# Designing a minibinder for an Hda lid domain-containing protein

A tryptophan marks one edge of this binding site, just before a strand flanked by helices. The target is an Hda lid domain-containing protein from a Gammaproteobacteria bacterium, possibly a single domain of it. All structures here, and all verdicts on whether binding rises, falls or holds, are computed rather than measured.

Target: MKKTLYDLKQLPIDYSFTINKNFDNFIAENNQFLVDKLITFTKSISDEKSIILLQGDKSSGKTHLCEAIKNYDNKITILINEDYLKFSTQEDYDILIIDNLDRLIINQNNEEYLFSLINEAILNSKSILVTTTKNIEDIKFTIPDLKSRLKWDLIFKINDLNDINKIRVLEKLAGDRGFNLTTKVSNFIMKNYRRDLFFLCNAIKTIDYNSLSEKNNITIPFVKKIMEYKNN

Starting binder: SYDVAELEREIEALLRRLGIRLDAPVVVEPNPDPDGNILVEIDGDGSFNFDPDDDPDAIPMRIKIKMVLRPSGRASYEIELTPPPR

Modelled complex:
Amino acid sequence: MKKTLYDLKQLPIDYSFTINKNFDNFIAENNQFLVDKLITFTKSISDEKSIILLQGDKSSGKTHLCEAIKNYDNKITILINEDYLKFSTQEDYDILIIDNLDRLIINQNNEEYLFSLINEAILNSKSILVTTTKNIEDIKFTIPDLKSRLKWDLIFKINDLNDINKIRVLEKLAGDRGFNLTTKVSNFIMKNYRRDLFFLCNAIKTIDYNSLSEKNNITIPFVKKIMEYKNN
Amino acid sequence: SYDVAELEREIEALLRRLGIRLDAPVVVEPNPDPDGNILVEIDGDGSFNFDPDDDPDAIPMRIKIKMVLRPSGRASYEIELTPPPR
């Protein structure tokens, strides 16, 4: 059964919390320096540059990048997403993150609220990160000035990782959990199952959970057994 | 008005800050539009390095840069990183 980022957020248990921390580590390794550079861009170039639009498809790890930024040391961050739309304007903060803005603004009341919030953040010289799945030109805005604001400073488009970098991520995840994937096993996974990062992360978690004391003996038959076993 | 060499240096500084390295030098060929903006497009092969001080693994990327320089002097950027196809 496929798990998506939204399914992980809907899990009611400690497992989801643990997965997010480990997931943040390997996603953050590839994106943490990008995050640091994007934040430094908004602070170090000029007070006039306030907004970074981060565009990527739904499997690009944008939400996990936003969570990694929220946990970044020495910065107070407000994260707005589908689960948390309210924001107290009296809170002092350094960074405003609006995750999946294109989904949030389907509701026009949300669009008006977010536009006002973005304008206030600009006026107070805050750093603003907005993520979208769609290309900004394909998003239907009811407030044209919001579109103009999002394009004004930096649009940074992150496209999916190539297969080589995905294999490196798989091997890193395995290593972080204390087991080793040989190149042969990593290639098997890449060729026989879905290649999106969230599926691959779940694959590593499933292997880890089921390997227990056999961590140094991960074979293709073992992976097939694990990946094709349904746990209901 | 604008100075091509200054635009090249500004773009090079931005790319360095973002951990982006083009294989070829930055060459700016500005393209004025009817509204008085100066448009710059750069499309090339290069790499993206998450930690250039500690990490030898520069990730190969196709890099597209679009810059709009307005008459006010303010610049807007669009930067797209695409892993090369297999």

The 86-residue binder lays its fourth strand along the target's strand, with its first helix and loops alongside. Every substitution is in the binder. Each mutant is made from and compared with the reference, the best design so far.

## The first helix and the pairing strand

In which direction do p.Leu14Val and p.Asp43Glu together shift affinity for the target?

Prediction: upward; affinity likely rises. In the first helix, the smaller Val14 touches target Phe41 as leucine did, while position 43, in the second strand, has no steady contact either way. Elsewhere, binder Leu18 meets target Leu154, binder Ile59 meets target Cys201, and binder Asp57 gains a salt bridge to target Arg177. The binder may settle better overall, though neither substitution can be credited alone. This mutant becomes the reference.

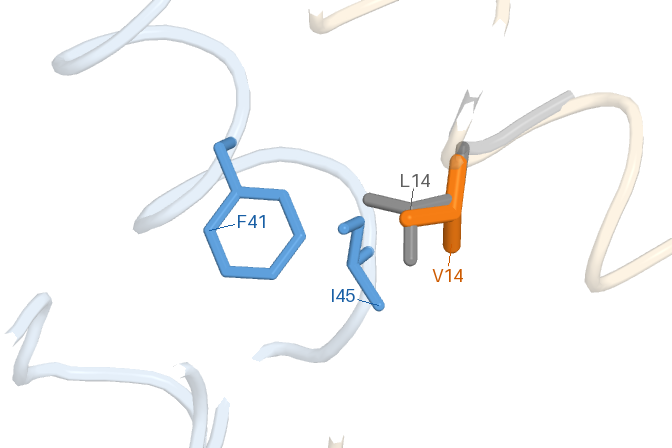
p.Leu14Val near target Phe41 and Ile45, with the old binder laid onto the new pose; the old side chain is gray, the new one orange and target residues blue. Only one of the repeated predictions is pictured each time, with dashes for its possible hydrogen bonds; a bond that most other predictions lack is treated as absent in the text.

Would p.Pro83Lys strengthen how the binder grips the target?

Prediction: no, it weakens the grip greatly. Pro83 ends the fourth strand against target Asn159 and Leu161, and with lysine no reliable complex emerges. A rigid, nonpolar ring may suit this spot better than a flexible, charged chain. The reference stands.

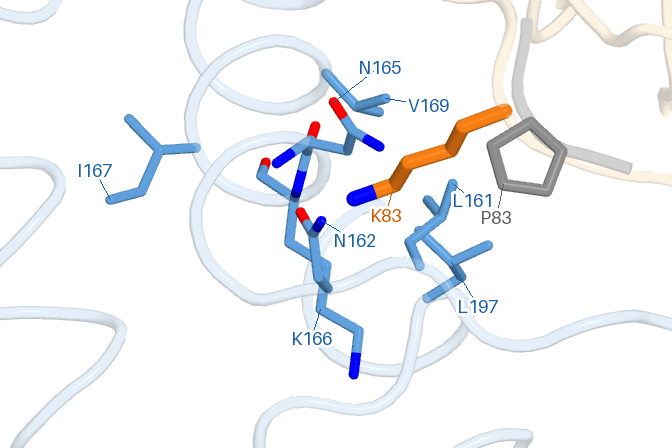
p.Pro83Lys laid onto the earlier pose, near target Leu161, Asn165, Val169 and Leu197.

Should p.Tyr77Phe with p.Glu80Lys be considered a gain-of-binding variant?

Prediction: no, it loses much of its binding, and its placement is uncertain. In the reference's fourth strand, Tyr77 pairs its backbone with target Asp153 and Ile155, while Glu80 lies against target Lys157 and hydrogen-bonds to Asn159. Phenylalanine could keep that backbone pairing, so a new positive charge beside target Lys157 is a plausible but unproven cause. Both substitutions are dropped.

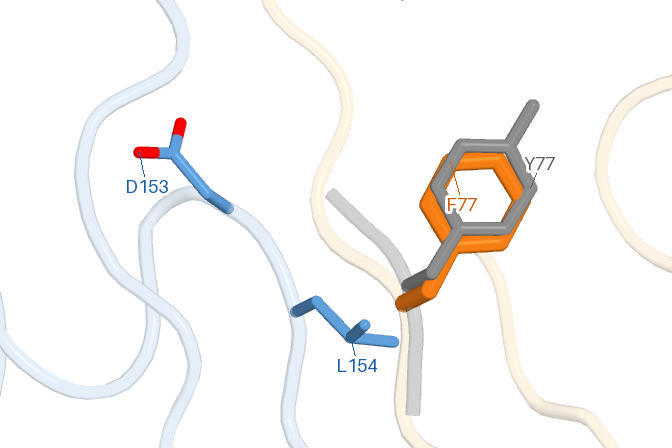
p.Tyr77Phe laid onto the earlier pose, beside target Asp153 and Leu154.

Which way does affinity move with p.Arg74Tyr and p.Leu81Arg?

Prediction: sharply downward, with no dependable pose. Both positions lie in the fourth strand. Binder Arg74 rests on target Trp152 and forms a salt bridge with Asp153, despite the nearby like charge of target Lys49. Binder Leu81 nestles against target Phe156 and Ile158. Losing the salt bridge or pushing a charge into that hydrophobic patch could each be costly. Neither substitution is kept.

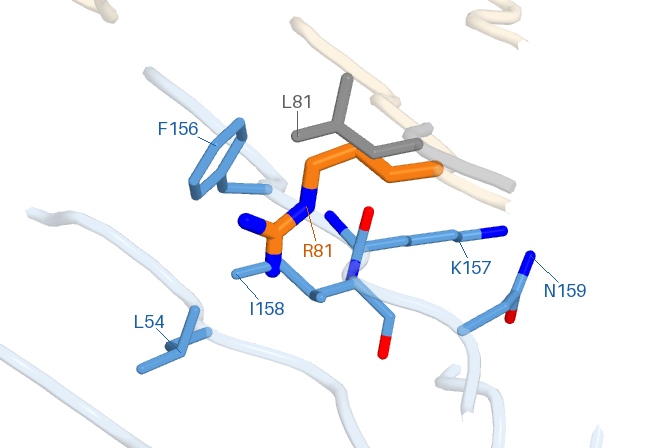
p.Leu81Arg laid onto the earlier pose, near target Phe156, Lys157, Ile158 and Asn159.

Would p.Arg17Gly tighten the binder's hold?

Prediction: no, binding stays roughly where it is. Arg17, in the first helix, hydrogen-bonds to target Ser44, whereas glycine makes a backbone hydrogen bond to target Lys37. Binder Phe48 also picks up target Ile158. The arginine side chain seems dispensable, but the reference is unchanged.

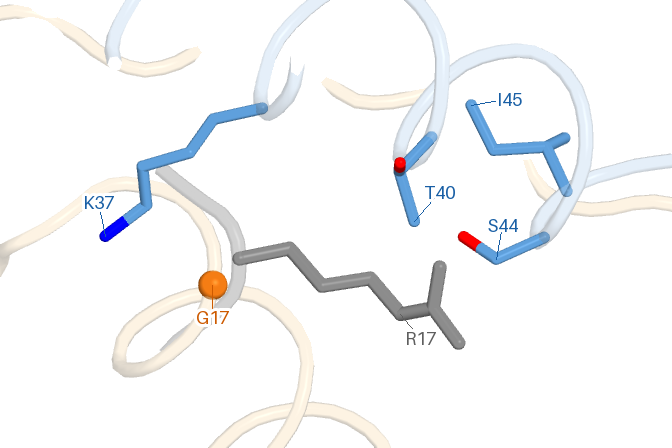
p.Arg17Gly with target Lys37, Thr40, Ser44 and Ile45.

## Loops and outlying positions

Is p.Asp57Ser a gain-of-binding variant?

Prediction: yes, it gains binding. This loop position trades a salt bridge with target Arg177 for a hydrogen bond to the same residue, and binder Phe50 loses contact with target Cys201. These contacts do not explain the gain, though a small neutral side chain may sit more easily in an acidic loop. Ser57 joins the reference.

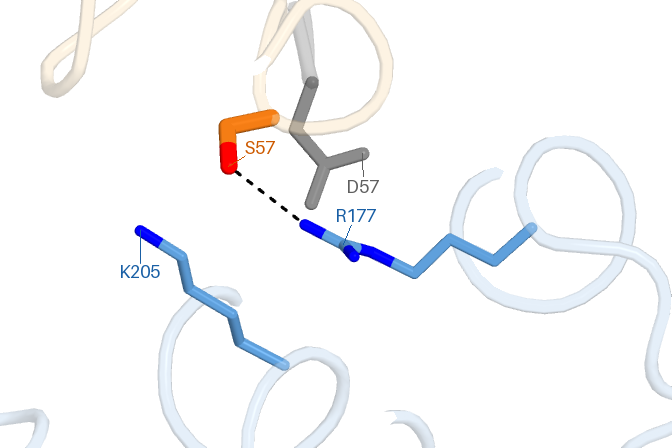
p.Asp57Ser with target Arg177 and Lys205.

In which direction do p.Val14Ala and p.Pro52Asp shift affinity?

Prediction: neither direction; affinity is likely unchanged. Binder Val14 only grazes target Phe41, and alanine settles against it. In the loop, Pro52 skims target Lys37, whereas aspartate leans on target Phe33, which binder Asp51 releases. Other hydrophobic contacts come and go, perhaps cancelling out. The pair is not carried forward.

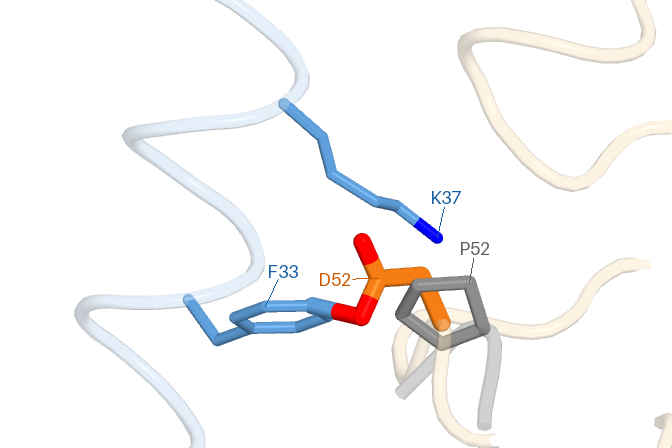
p.Pro52Asp beside target Phe33 and Lys37.

Would p.Pro32Val strengthen the grip?

Prediction: no, binding stays about level. Neither proline nor valine at this first-strand position holds a steady contact with the target. Binder Arg17 and Tyr77 gain target Phe41 while binder Leu18 and Ile20 leave the target's strand, apparently an even exchange. The reference keeps Pro32.

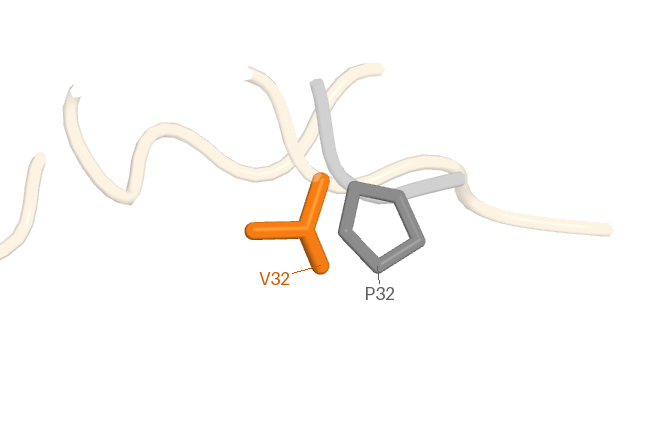
p.Pro32Val, with no target residue close enough to be drawn.

Should p.Glu10Arg with p.Pro84Leu count as a gain-of-binding variant?

Prediction: yes, it gains binding. Position 10, in the first helix, has no steady target contact before or after. In the tail, Pro84 brushes target Leu161, and leucine just as lightly brushes target Val169. Elsewhere, binder Arg17 gains target Phe41, binder Phe50 regains target Cys201 and binder Tyr77 reaches target Ile45. Similar shifts accompany the neutral p.Pro32Val, so the cause remains unclear. Both substitutions enter the reference.

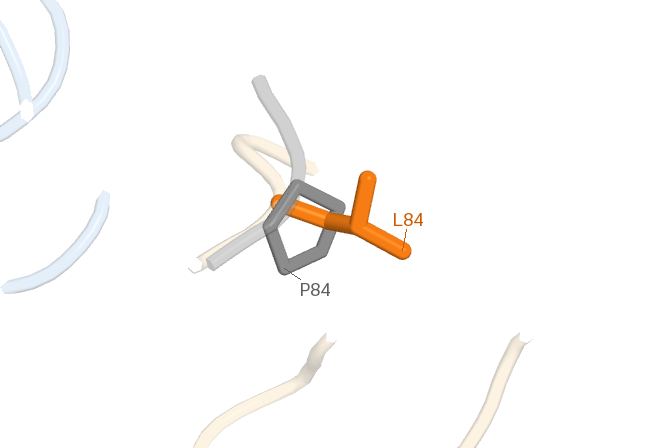
p.Pro84Leu, with no target residue near enough to appear.

## The hydrophobic face and its rim

Which way does p.Leu18Glu shift affinity?

Prediction: steeply downward. Leu18, in the first helix, rests on target Phe41. Glutamate instead lies against target Lys37, Leu154 and Phe156, with a backbone hydrogen bond to that lysine. Binder Val14 also loses target Phe41, and binder Tyr77 loses target Ile45. Placing a carboxylate among nonpolar side chains probably costs more than the new contacts repay. Leu18 stays.

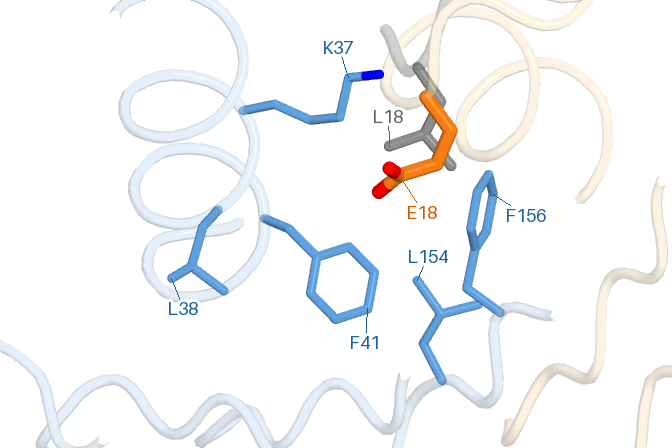
p.Leu18Glu among target Lys37, Leu38, Phe41, Leu154 and Phe156.

Would p.Ser57Tyr and p.Leu81Tyr together improve the binder's hold?

Prediction: no, they weaken it. Tyr57 lies against target Asp176 and Arg177 without serine's hydrogen bond, and binder Asp51 loses its salt bridge to target Lys205. Tyr81 keeps leucine's contacts with target Phe156 and Ile158 and its backbone pairing with target Lys157 and Asn159. Extra bulk at either position may be responsible. The reference stands.

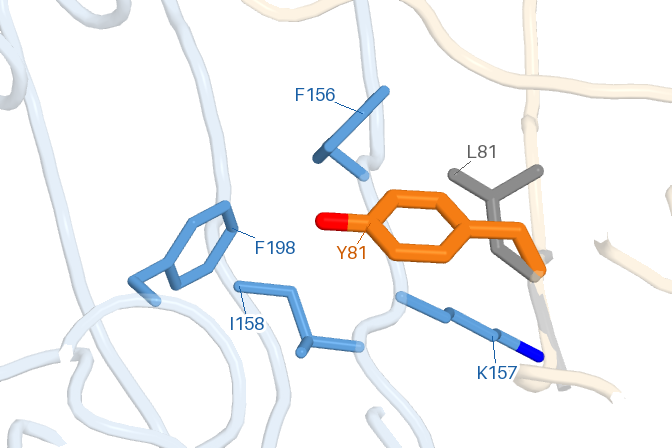
p.Leu81Tyr with target Phe156, Lys157, Ile158 and Phe198.

Should p.Phe50Glu be considered a gain-of-binding variant?

Prediction: no, it loses binding heavily. From its loop, binder Phe50 covers target Leu197, Phe198 and Cys201, and glutamate retains only Phe198. Binder Phe48 also leaves target Phe156, and binder Ser57 loses its bond to target Arg177. This single substitution suggests that the ring anchors the loop on a patch poorly suited to charge. Phe50 is retained.

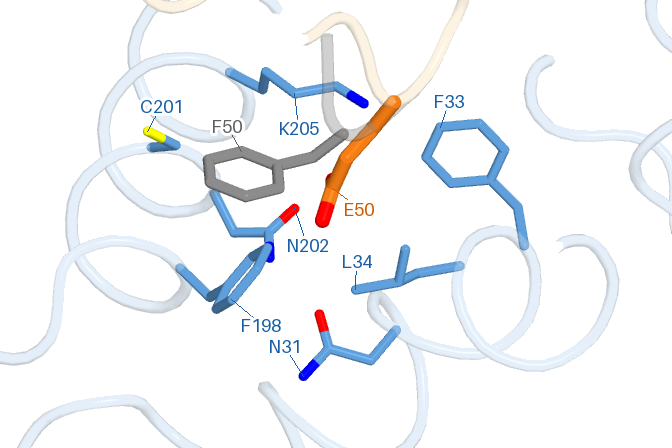
p.Phe50Glu near target Leu34, Phe198, Cys201 and Lys205.

In which direction does affinity move with p.Pro56Lys and p.Ile59Thr?

Prediction: neither; affinity likely holds steady. Lys56 leans on target Arg177 as proline does, despite the like charge. Binder Ile59 touches target Cys201, while threonine only grazes target Val169 and Leu173. These loop positions appear tolerant, at least together, but the pair is not adopted.

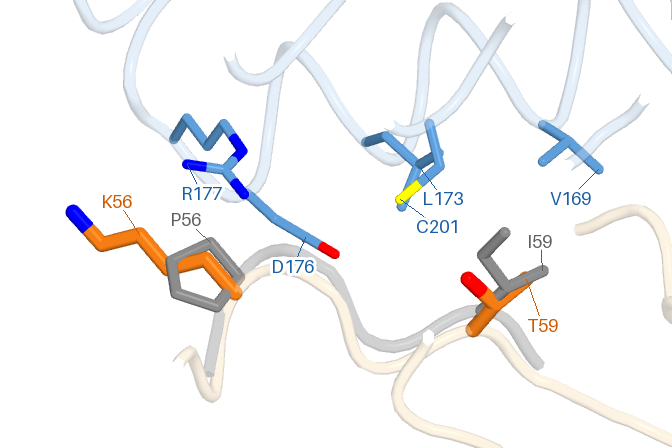
p.Pro56Lys and p.Ile59Thr with target Val169, Leu173, Arg177 and Cys201.

Would p.Ser76Val with p.Leu81Phe strengthen the grip?

Prediction: no, the grip weakens. In the fourth strand, Ser76 hydrogen-bonds to the backbone of target Trp152; valine has no hydroxyl and merely touches that residue. Phe81 preserves the strand pairing and its contact with target Phe156 but misses target Ile158, and binder Ile79 slips off target Phe156. Either the lost bond or a poorer fit could explain the decline. Both substitutions are set aside.

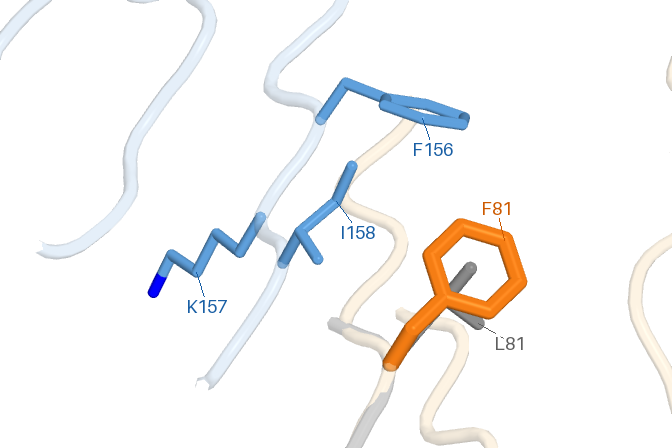
p.Leu81Phe beside target Phe156, Lys157 and Ile158.

Do p.Arg17Glu and p.Leu81Trp make a gain-of-binding variant?

Prediction: no, they lose a great deal of binding. Glu17 still hydrogen-bonds to target Ser44 but gives up arginine's contact with target Phe41. Trp81 keeps leucine's partners, yet binder Phe48 leaves target Phe156 and binder Tyr77 leaves target Ile45. The large indole may displace its neighbours, although the charge reversal at position 17 could also matter. The reference is unchanged.

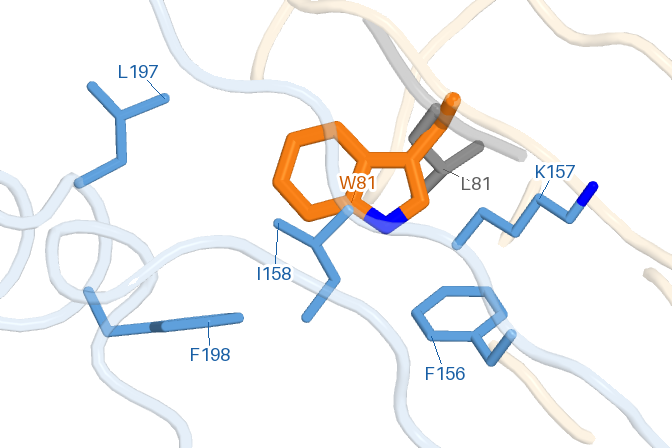
p.Leu81Trp among target Phe156, Ile158, Leu197 and Phe198.

Which way do p.Phe50Met and p.Leu81Phe shift affinity?

Prediction: downward; affinity likely drops. Met50 keeps target Phe198 and reaches Leu34, but gives up Leu197 and Cys201. Phe81 again misses target Ile158, binder Ile79 again loses target Phe156, and binder Ser76 loses its bond to target Trp152. Both replacements are hydrophobic, which suggests that shape matters too. Neither is kept.

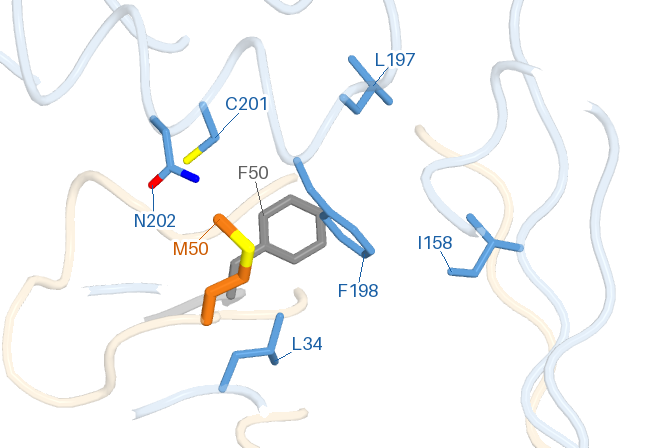
p.Phe50Met with target Leu34, Leu197, Phe198 and Cys201.

Would p.Phe50Thr and p.Ala75Phe tighten the binder's hold?

Prediction: no, they loosen it. Thr50 reaches target Phe198 but not Leu197 or Cys201. Position 75, in the fourth strand, only skims target Ile45 as either alanine or phenylalanine. Reduced coverage at position 50 is the likelier cause, in line with the other replacements there, though it is not isolated. The reference stands.

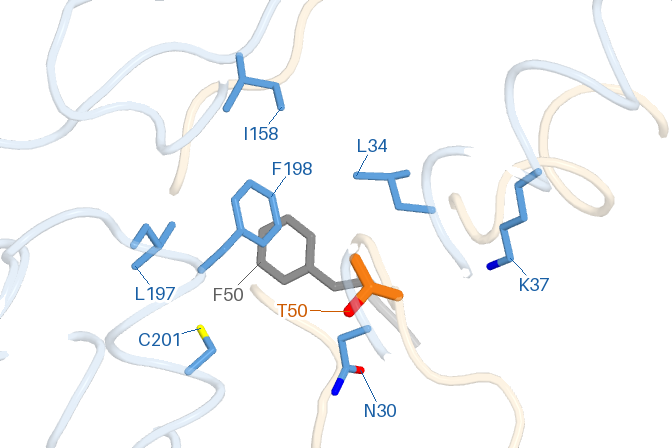
p.Phe50Thr near target Leu34, Leu197, Phe198 and Cys201.

## The whole interface

The best design carries p.Glu10Arg, p.Leu14Val, p.Asp43Glu, p.Asp57Ser and p.Pro84Leu. It is predicted to bind far better than the starting binder, with a confidently modelled interface.

Final binder: SYDVAELERRIEAVLRRLGIRLDAPVVVEPNPDPDGNILVEIEGDGSFNFDPDDDPSAIPMRIKIKMVLRPSGRASYEIELTPLPR

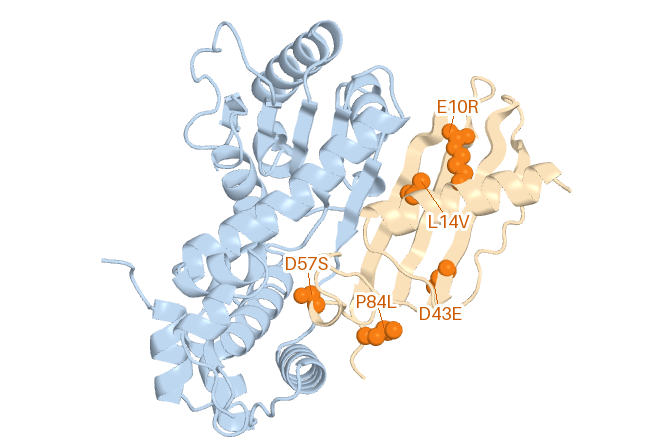
The final complex, with the target pale blue, the binder pale orange and side chains that differ from the start as orange spheres.

The predictions favor a binder strand whose backbone, at Tyr77, Ile79 and Leu81, pairs with the target from Asp153 to Asn159. Binder Ser76 and Glu80 add hydrogen bonds to target Trp152 and Asn159, and a compact Pro83 finishes the strand. Leucine appears to suit position 81: every mutant with arginine or an aromatic ring there fares worse, though each carries a second substitution.

Beside the strand, the predictions favor nonpolar side chains of fitting shape: binder Leu18 on target Phe41, and binder Phe50 across target Leu197, Phe198 and Cys201. At the rim, they prefer serine to aspartate at binder position 57, facing target Arg177, while binder positions 14, 17, 32, 52, 56 and 59 tolerate some change. Above all, they argue against glutamate at binder positions 18 and 50 and lysine at 83, and more tentatively against extra bulk or charge at 81.